Fitting a nanobody to a helical site on a Nif11 domain

A site that mixes exposed leucines and a tyrosine with asparagines and charged side chains poses an awkward chemical problem. A binder has to cover the greasy surface while giving a new partner to each polar group it takes out of water. That was the task here, on a mostly helical face of a Nif11 domain-containing protein from Bacteroidia, with a 121-residue nanobody as the binder.

The target sequence, possibly one domain of the full protein: MSIGNAIRFMNNADRDSSFRKSLYKINGIEEFQKFQNSEDLEFSNDEFEEAFNHLHSECQFAEQADTLFNLKHLFELIICDTK

The starting nanobody: QVQLQESGGGLVQPGSSLRLSCAASGFDFDEYIMAWVRQAPGKGPEWVSSIKPGGKLKWYATSVKGRFSISRDNPSKTLYLQMNSLRPEDSAVYYCARLSLSLSAGGPYYRGQGTQVTVSS

The two are predicted to dock like this:
């Protein structure tokens, strides 16, 4: 687990279409955790927030910030399973 | 290239139902998070609901939860919003939106021109 893993997760989602397609197939927190383990990208919710704040502060264009917010929204959808 | 066309809005009485539709073209619809965003006069955009490509994971704003239902039909490339028990505060222009995780998809999101929903006694 690390902030570095969360940063790599966010960068992969932006840059790697195969990685994005894998994310779109995930339907809950258990599948997400298995995916993180298989990609060696484990991080906590707090580490995700720290990575988001870091990358957001580095954005040069509004469109970069918007894609980060979309990724944060996807993460929230995954961890907020319907009971 | 990317096109989103909303329909199904109108003027209705409080307590009524409406079903909004959004016809999508120019992209692989089944690979994107889709959302409904609304904007009332004098307010900023408000995120209403979103749905993952698989159609199973859905999110709703607290103000609409239990009244609105988002769905998608991937074969017909169509997004829906079923709005029940409509209230005057639901009055807004409703936009269909495609969300992107990557700038290479032509931008962070696209939205249509919107469809007006007016709830008035």
């Amino acid at each position: 687990m690390s902030i570095g893993n969360a940063i790599r997760f966010m960068n992969n989602a932006d840059r790697d279409s195969s990685f994005r397609k894998s994310l779109y197939k995930i339907n809950g927190i258990e599948e997400f955790q298995k995916f993180q383990n298989s990609e060696d990208l484990e991080f906590s919710n707090d580490e995700f927030e720290e990575a988001f704040n870091h990358l957001h502060s580095e954005c040069q264009f509004a469109e970069q910030a918007d894609t980060l917010f979309n990724l944060k929204h996807l993460f929230e959808l995954i961890i907020c399973d319907t009971k | 290239q990317v096109q989103l066309q909303e329909s199904g809005g109108g003027l209705v009485q409080p307590g009524s139902s409406l079903r909004l539709s959004c016809a999508a073209s120019g992209f692989d619809f089944d690979e994107y998070i889709m959302a409904w965003v609304r904007q009332a006069p004098g307010k900023g955009p408000e995120w209403v609901s979103s749905i993952k490509p698989g159609g199973k994971l859905k999110w709703y704003a607290t103000s609409v939860k239990g009244r609105f239902s988002i769905s998608r039909d991937n074969p017909s490339k169509t997004l829906y919003l079923q709005m029940n028990s409509l209230r005057p505060e639901d009055s807004a222009v409703y936009y269909c939106a495609r969300l992107s995780l990557s700038l290479s998809a032509g931008g962070p999101y696209y939205r249509g021109q919107g469809t007006q929903v007016t709830v008035s006694s």

All structures and binding outcomes here were computed, and none was checked by experiment. Numbering runs sequentially along each chain, without an antibody scheme. Every replacement was in the binder, and each design was built on and compared with the best one so far, called the parent.

In the starting model, the binder's CDR3 lay against target residues D14, R20, Y24 and the helix from E63 to L71. CDR2 met the target's loop around N27 and the stretch from H73 to I78, while CDR1 reached target Y24 and L74.

The first design carried P108K. This CDR3 proline had rested against target E63 and D66, with its backbone hydrogen-bonded to N70. The binder with P108K was expected to bind less avidly than the parent. It could not be placed reliably on the target, so there were no new contacts to read. Lysine beside acidic residues looks attractive, but the proline's rigid ring may have mattered more by holding the loop in shape. The proline stayed.

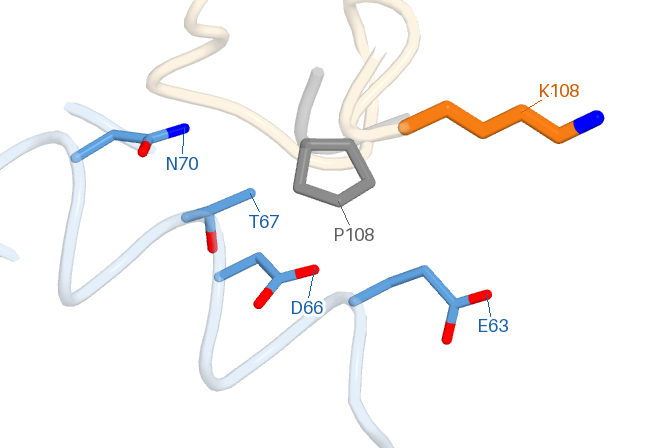
P108K near target E63, D66, T67 and N70, with the old side chain in gray, the new one in orange and target residues in blue. Each close-up shows one of several predicted models, with close polar atoms joined by dashes; a bond that most other predictions lack is treated as absent in the text.

Next came L101N, at a CDR3 leucine nestled among target R20, Y24, N70 and L71. With this replacement, the target was predicted to find the binder a looser partner, and the design was dropped. Again no dependable binding geometry emerged. Asparagine is close to leucine in size, so the likely trouble was the cost of burying a polar amide in a largely nonpolar pocket.

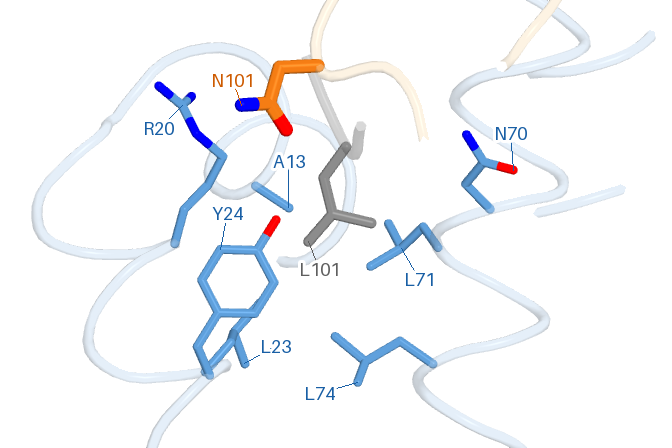
L101N laid onto the parent's pose, among target residues including R20, Y24, N70 and L71.

K52N changed a CDR2 lysine that had hydrogen-bonded to the target backbone at L23, Y24 and I26 and leaned on L74. The K52N variant bound better in the prediction and became the parent. The asparagine traded those contacts for a hydrogen bond to target N27. That trade alone did not explain the gain, though a short neutral amide may have been cheaper to bury than a long, flexible cation.

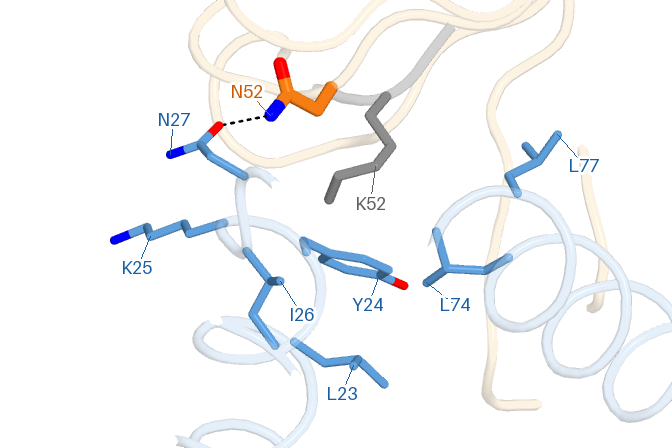
K52N beside target L23, Y24, I26, N27 and L74.

L101V and L103A were made together in CDR3. In the parent, L101 touched target Y24, N70 and L71, and L103 lay on target E63, Q64 and T67. The variant was predicted to show stronger binding, and both replacements were carried forward. V101 kept the leucine's partners, added target A13 and R20, and hydrogen-bonded through its backbone to Y24. A103 touched target Q64 and made a backbone hydrogen bond to D14. Elsewhere, the backbone of binder S104 also bonded to target D14, while binder E31 and P53 reached target K21 and K25, respectively. Smaller side chains probably let the loop settle closer, although neither replacement could be credited alone.

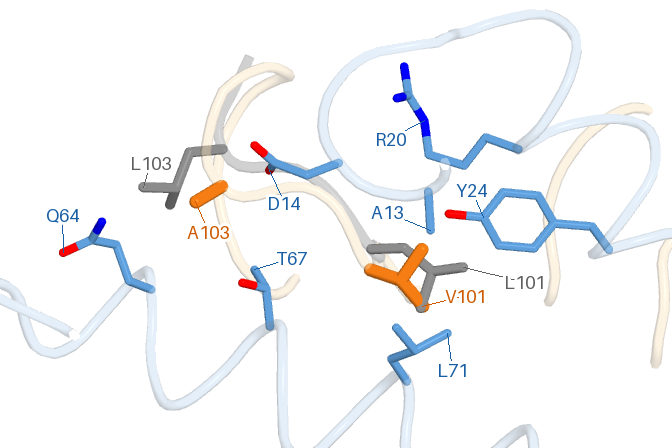
L101V and L103A with target A13, D14, R20, Y24, Q64, T67 and L71.

The next design combined K58L in CDR2 with L99F in CDR3. K58 had no lasting contact with the target, and L99 only grazed target Y24. This binder was expected to bind more avidly than the parent, and it took over with both replacements. L58 remained out of contact, whereas F99 packed against target Y24, N70 and L74. A plausible reading is that the aromatic ring filled space the leucine had left open, but the two replacements were never tested apart.

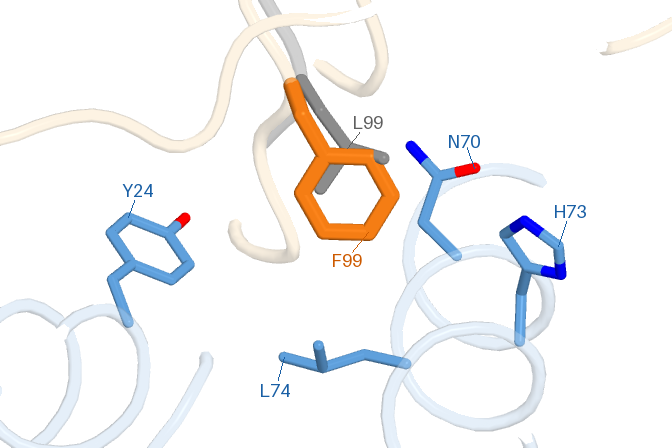
L99F beside target Y24, N70, H73 and L74.

D28T altered a CDR1 aspartate with no regular partner on the target. With the threonine engineered in, the modelled binder was an essentially unchanged partner, so the parent stood. T28 made no stable contact either, which suggests that the position was too far from the interface for its charge to matter.

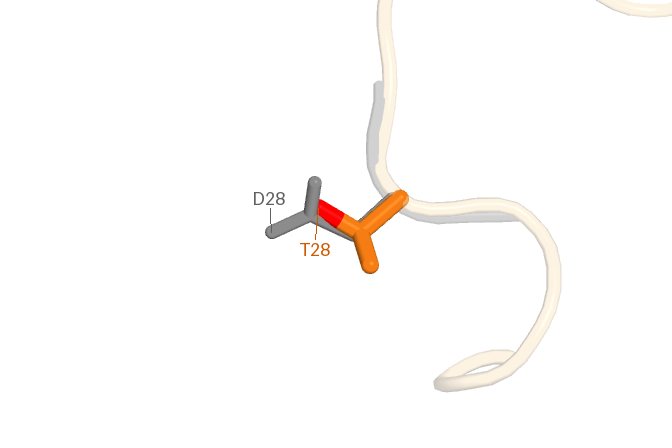
D28T, with no target residue near enough to be drawn.

S102Q lengthened a CDR3 serine that had sat against target D14 and R20, hydrogen-bonding to both and to the backbone of D14. The S102Q variant was computed to bind worse and was set aside. Glutamine kept the bonds to target R20 and the D14 backbone but lost the one to the D14 side chain. The backbone of binder A103 switched from target D14 to T67, while binder I33 and V101 lost their packing against target L74 and N70, respectively. The longer side chain seems to have pushed the loop out of its close fit.

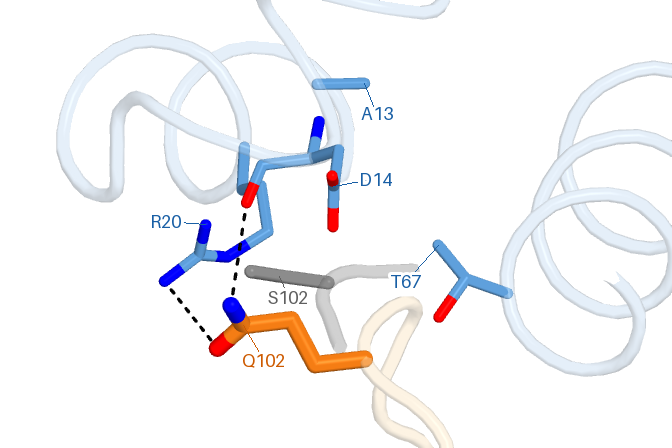
S102Q with target A13, D14, R20 and T67.

E31D and K56R were then paired. In CDR1, E31 had packed against target K21 and formed a salt bridge with it, and in CDR2, K56 had rested on target N27. Predicted binding was on par with the parent, which was retained. D31 kept its hold on target K21 and added a salt bridge to K25, and R56 still lay against target N27. Both replacements preserved charge, and an extra salt bridge may be worth little where water competes for it.

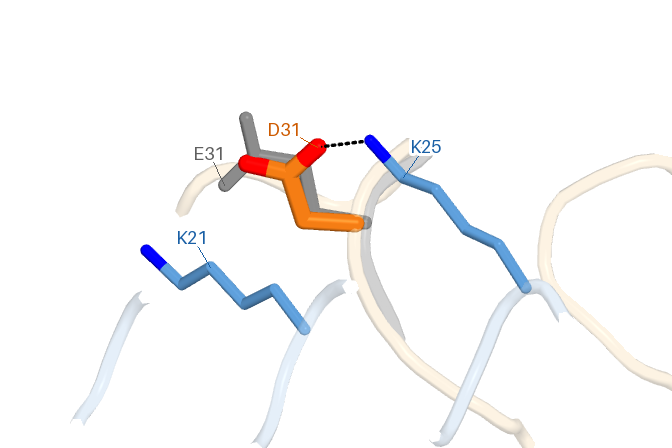
E31D beside target K21 and K25.

A105S added a hydroxyl to a CDR3 alanine that just brushed target R20. The binder with A105S was expected to bind about as avidly as the parent, so the alanine stayed. The serine did hydrogen-bond to target R20, but that bond probably only repaid the ones both groups had given up with water.

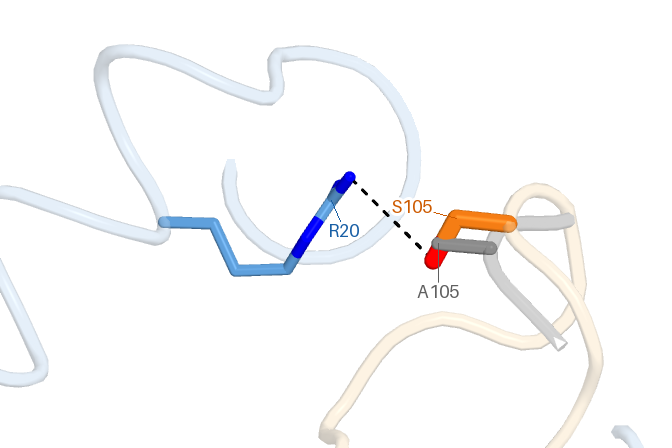
A105S next to target R20.

E31D was also tried alone, shortening the glutamate that paired with target K21. The prediction was that the target would find it much the same partner, and it was not adopted. D31 again formed salt bridges with target K21 and K25. This made it unlikely that K56R had been masking a benefit in the earlier pair, and suggested that either acid served here.

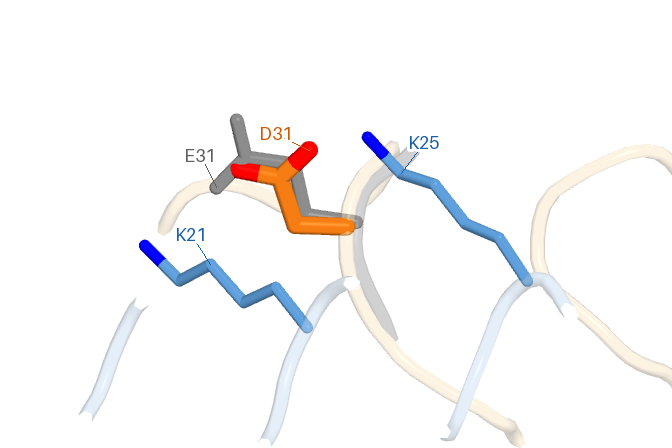
E31D as a single replacement, with target K21 and K25.

S102E and P108F came together in CDR3. S102 had its hydrogen bonds to target D14 and R20, while P108 lay on target D66 and T67 and bonded through its backbone to N70. The variant bound worse in the model and was discarded. E102 formed a salt bridge with target R20 but let go of D14, and F108 found no consistent partner. Binder F99 gained target H73 and binder V101 gained a backbone bond to target N70, but V101 stopped packing against target Y24 and N70, and binder I33 came off target L74. Repulsion from the target's aspartate and loss of the proline's constraint were both plausible causes, and this design could not separate them.

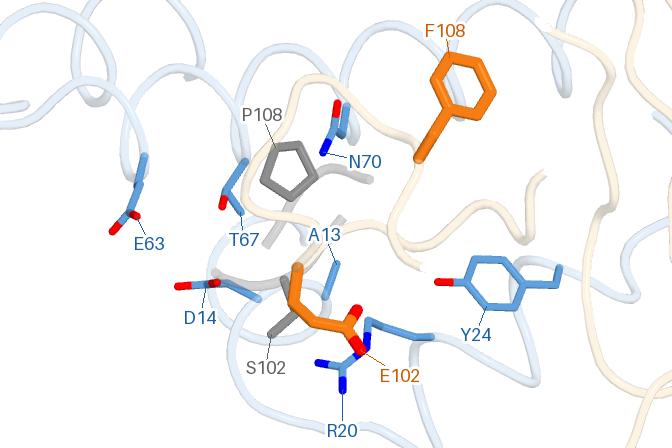
S102E and P108F among target residues including D14, R20, E63, T67 and N70.

Another CDR3 pair was F99Y with Y109D. F99 had covered target Y24, N70 and L74, whereas Y109 had only skimmed target N70. This variant was predicted to show far weaker binding than the parent and went no further. Y99 still touched target Y24 and L74 and hydrogen-bonded to the N70 backbone, while D109 had no persistent contact. Binder V101 and A103 gained backbone bonds to target N70 and T67, but binder I33, W47 and V101 lost their packing against target L74, H73 and N70, respectively. The added hydroxyl may have disturbed the nonpolar patch, or the new carboxylate may have unsettled the base of the loop.

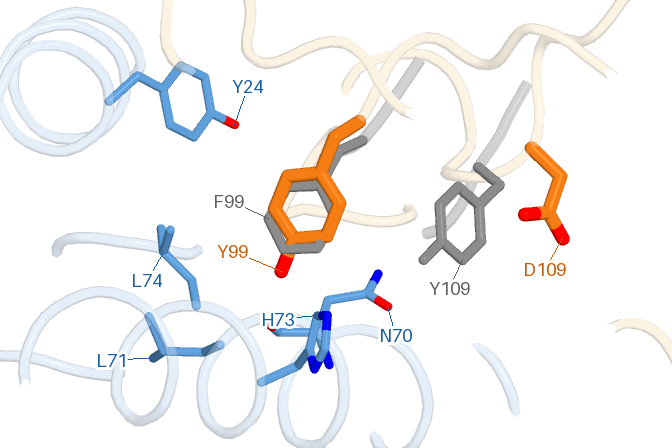
F99Y and Y109D with target Y24, N70, L71, H73 and L74.

K56R was then made by itself, at the lysine lying against target N27. The resulting binder was expected to bind as avidly as the parent, which stayed in place. Here the arginine made only glancing contact with target N27, so this peripheral position appeared indifferent to which cation it carried.

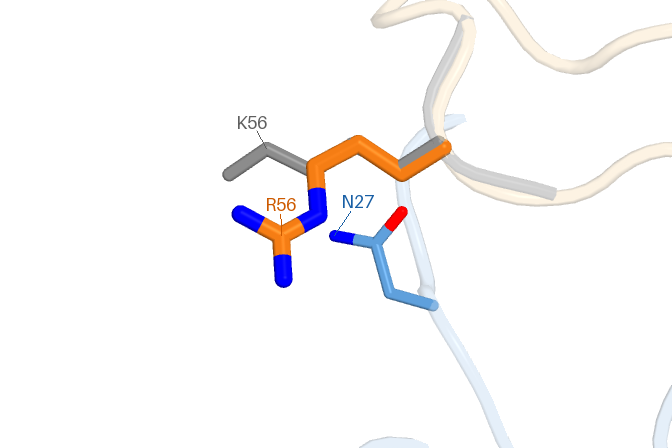
K56R next to target N27.

E31Y was combined with V101I. E31 had its salt bridge to target K21, and V101 filled the pocket formed by target A13, R20, Y24, N70 and L71. With both engineered in, the binder was predicted to be a looser partner, and neither was kept. Y31 touched target K21 without the charge pairing. I101 retained all the valine's contacts, including the backbone bond to target Y24, but nearby binder F99 lost its packing against that tyrosine. The missing salt bridge, crowding by the larger isoleucine, or both could have been responsible.

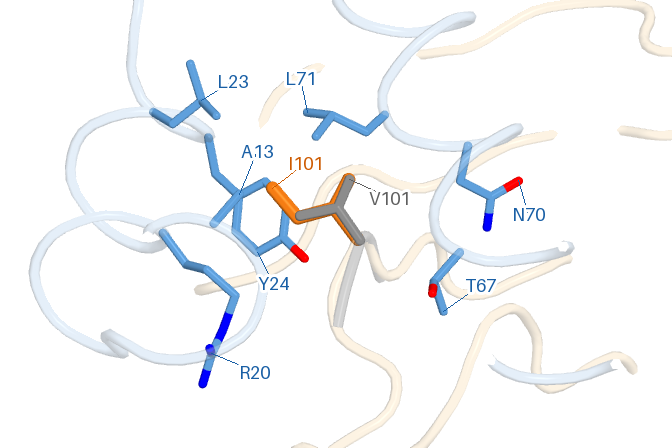
V101I among target residues including A13, R20, Y24, N70 and L71.

E31W and G107N changed the same K21-binding glutamate and a CDR3 glycine that lightly touched target T67. The variant was computed to bind far worse, leaving the parent unchanged. W31 lay against target K21 with no salt bridge, N107 held no stable contact, and the whole binder shifted. Binder I33 left target L74, and framework W47 left target H73 and L77. In exchange, binder F99 reached target H73, and binder V101 and G106 made backbone bonds to target N70 and D66. These apparently did not make up for the lost packing, and it was unclear which replacement drove the shift.

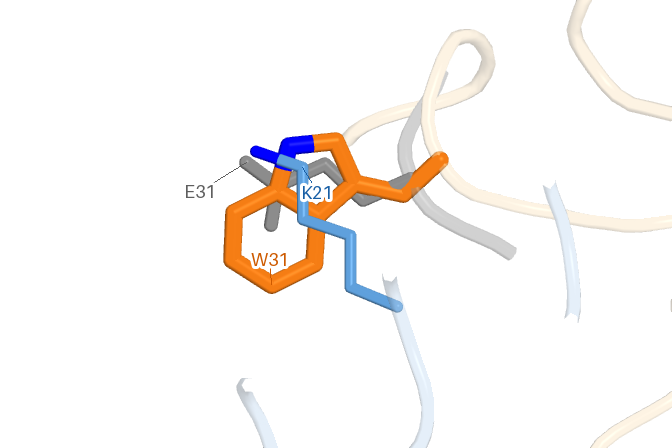
E31W next to target K21.

I33F put an aromatic ring in place of the CDR1 isoleucine that sat against target Y24 and L74. The I33F variant was predicted to show far weaker binding than the parent, so the isoleucine stayed. No trustworthy arrangement of the complex was obtained. With binder F99 already packed against the same target residues, there was probably no room for another ring.

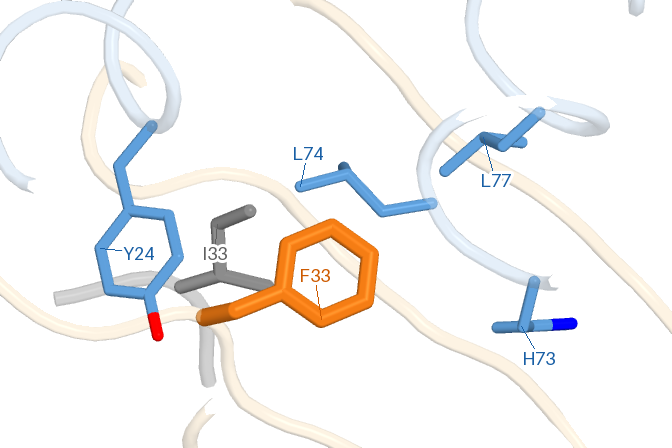
I33F with target Y24, H73, L74 and L77.

G107Q gave a side chain to the glycine that brushed target T67. The binder with G107Q was expected to bind about as avidly as the parent and was not taken forward. The glutamine made no sustained contact. The position could evidently accept a side chain, which cast some suspicion on E31W in the earlier pair, although glutamine is an imperfect stand-in for asparagine.

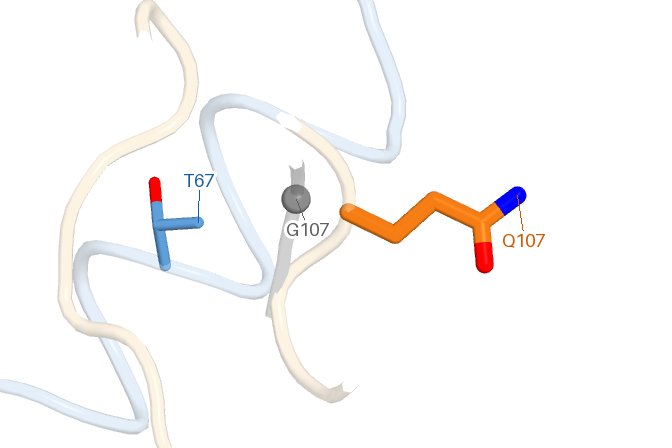
G107Q near target T67.

P53A removed a CDR2 proline that had rested on target Y24 and K25. With this replacement, the target was predicted to find the binder a tighter partner, and it became the parent. A53 still packed against target Y24 and now formed a backbone-to-backbone hydrogen bond with it, while binder W59 gained contact with target L74. Proline has no backbone NH to donate, so the likely explanation is that alanine supplied one next to an available target carbonyl.

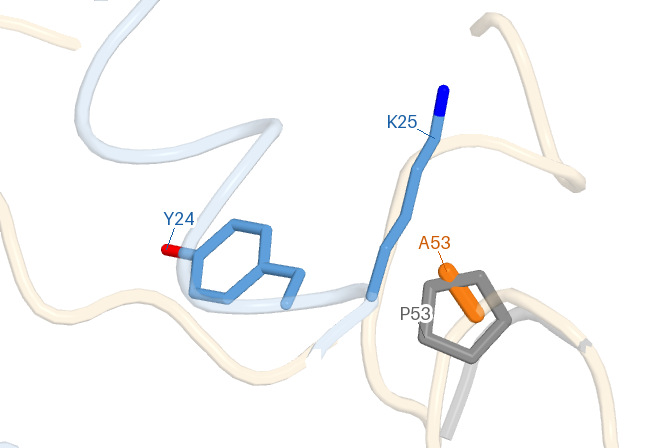
P53A beside target Y24 and K25.

G106H and Y109H placed histidines in CDR3, where G106 had only grazed target E63 and Y109 target N70. The variant bound about as well in the prediction, and the parent was kept. H106 packed against target N70, while H109 had no regular partner. Binder A103 gained a backbone bond to target T67, but binder S102 lost a hydrogen bond to target D14, and binder G107 and P108 lost their contacts with target E63. The gains and losses presumably cancelled.

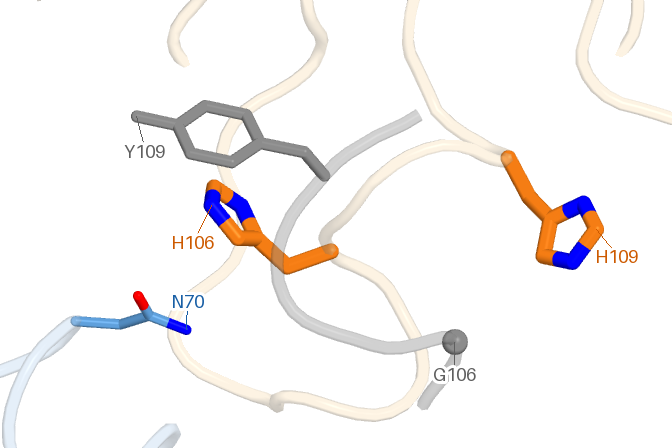
G106H and Y109H near target N70, with the parent laid onto the new pose.

The best design overall carried K52N, P53A, K58L, L99F, L101V and L103A. It was predicted to bind far better than the starting nanobody, although confidence in its modelled interface was only moderate.

Its sequence: QVQLQESGGGLVQPGSSLRLSCAASGFDFDEYIMAWVRQAPGKGPEWVSSINAGGKLLWYATSVKGRFSISRDNPSKTLYLQMNSLRPEDSAVYYCARFSVSASAGGPYYRGQGTQVTVSS

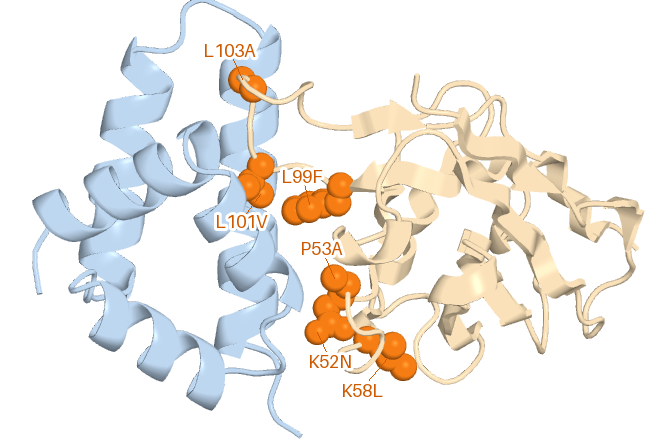
The whole final complex, with the target in pale blue, the binder in pale orange and side chains that differ from the start as orange spheres.

For this target, the predictions favored a closely fitted nonpolar center over its Y24, L71 and L74. In the best design that meant isoleucine at binder position 33, phenylalanine at 99 and valine at 101, with binder W47 and W59 extending the cover to target H73 and L77. Around that center they favored short side chains that let hydrogen bonds form: asparagine at 52 for target I26 and N27, alanine at 53 for the target Y24 backbone, and serine at 102 followed by alanine at 103 for the target's D14 and R20 region. They also favored keeping proline at 108 against the target's E63 to N70 helix, and probably an acid of either length at 31, opposite target K21.

The replacements tried at binder positions 28, 56 and 105 made little predicted difference, even where a hydrogen bond was added. The clearest things to avoid were phenylalanine at 33, a polar amide at 101, a longer side chain at 102 and lysine at 108. Aromatics at 31 or 108, tyrosine at 99, isoleucine at 101, asparagine at 107 and aspartate at 109 were disfavored only within pairs, so those warnings are less certain. Across the designs, the predictions favored new polar contacts only when the central packing survived them.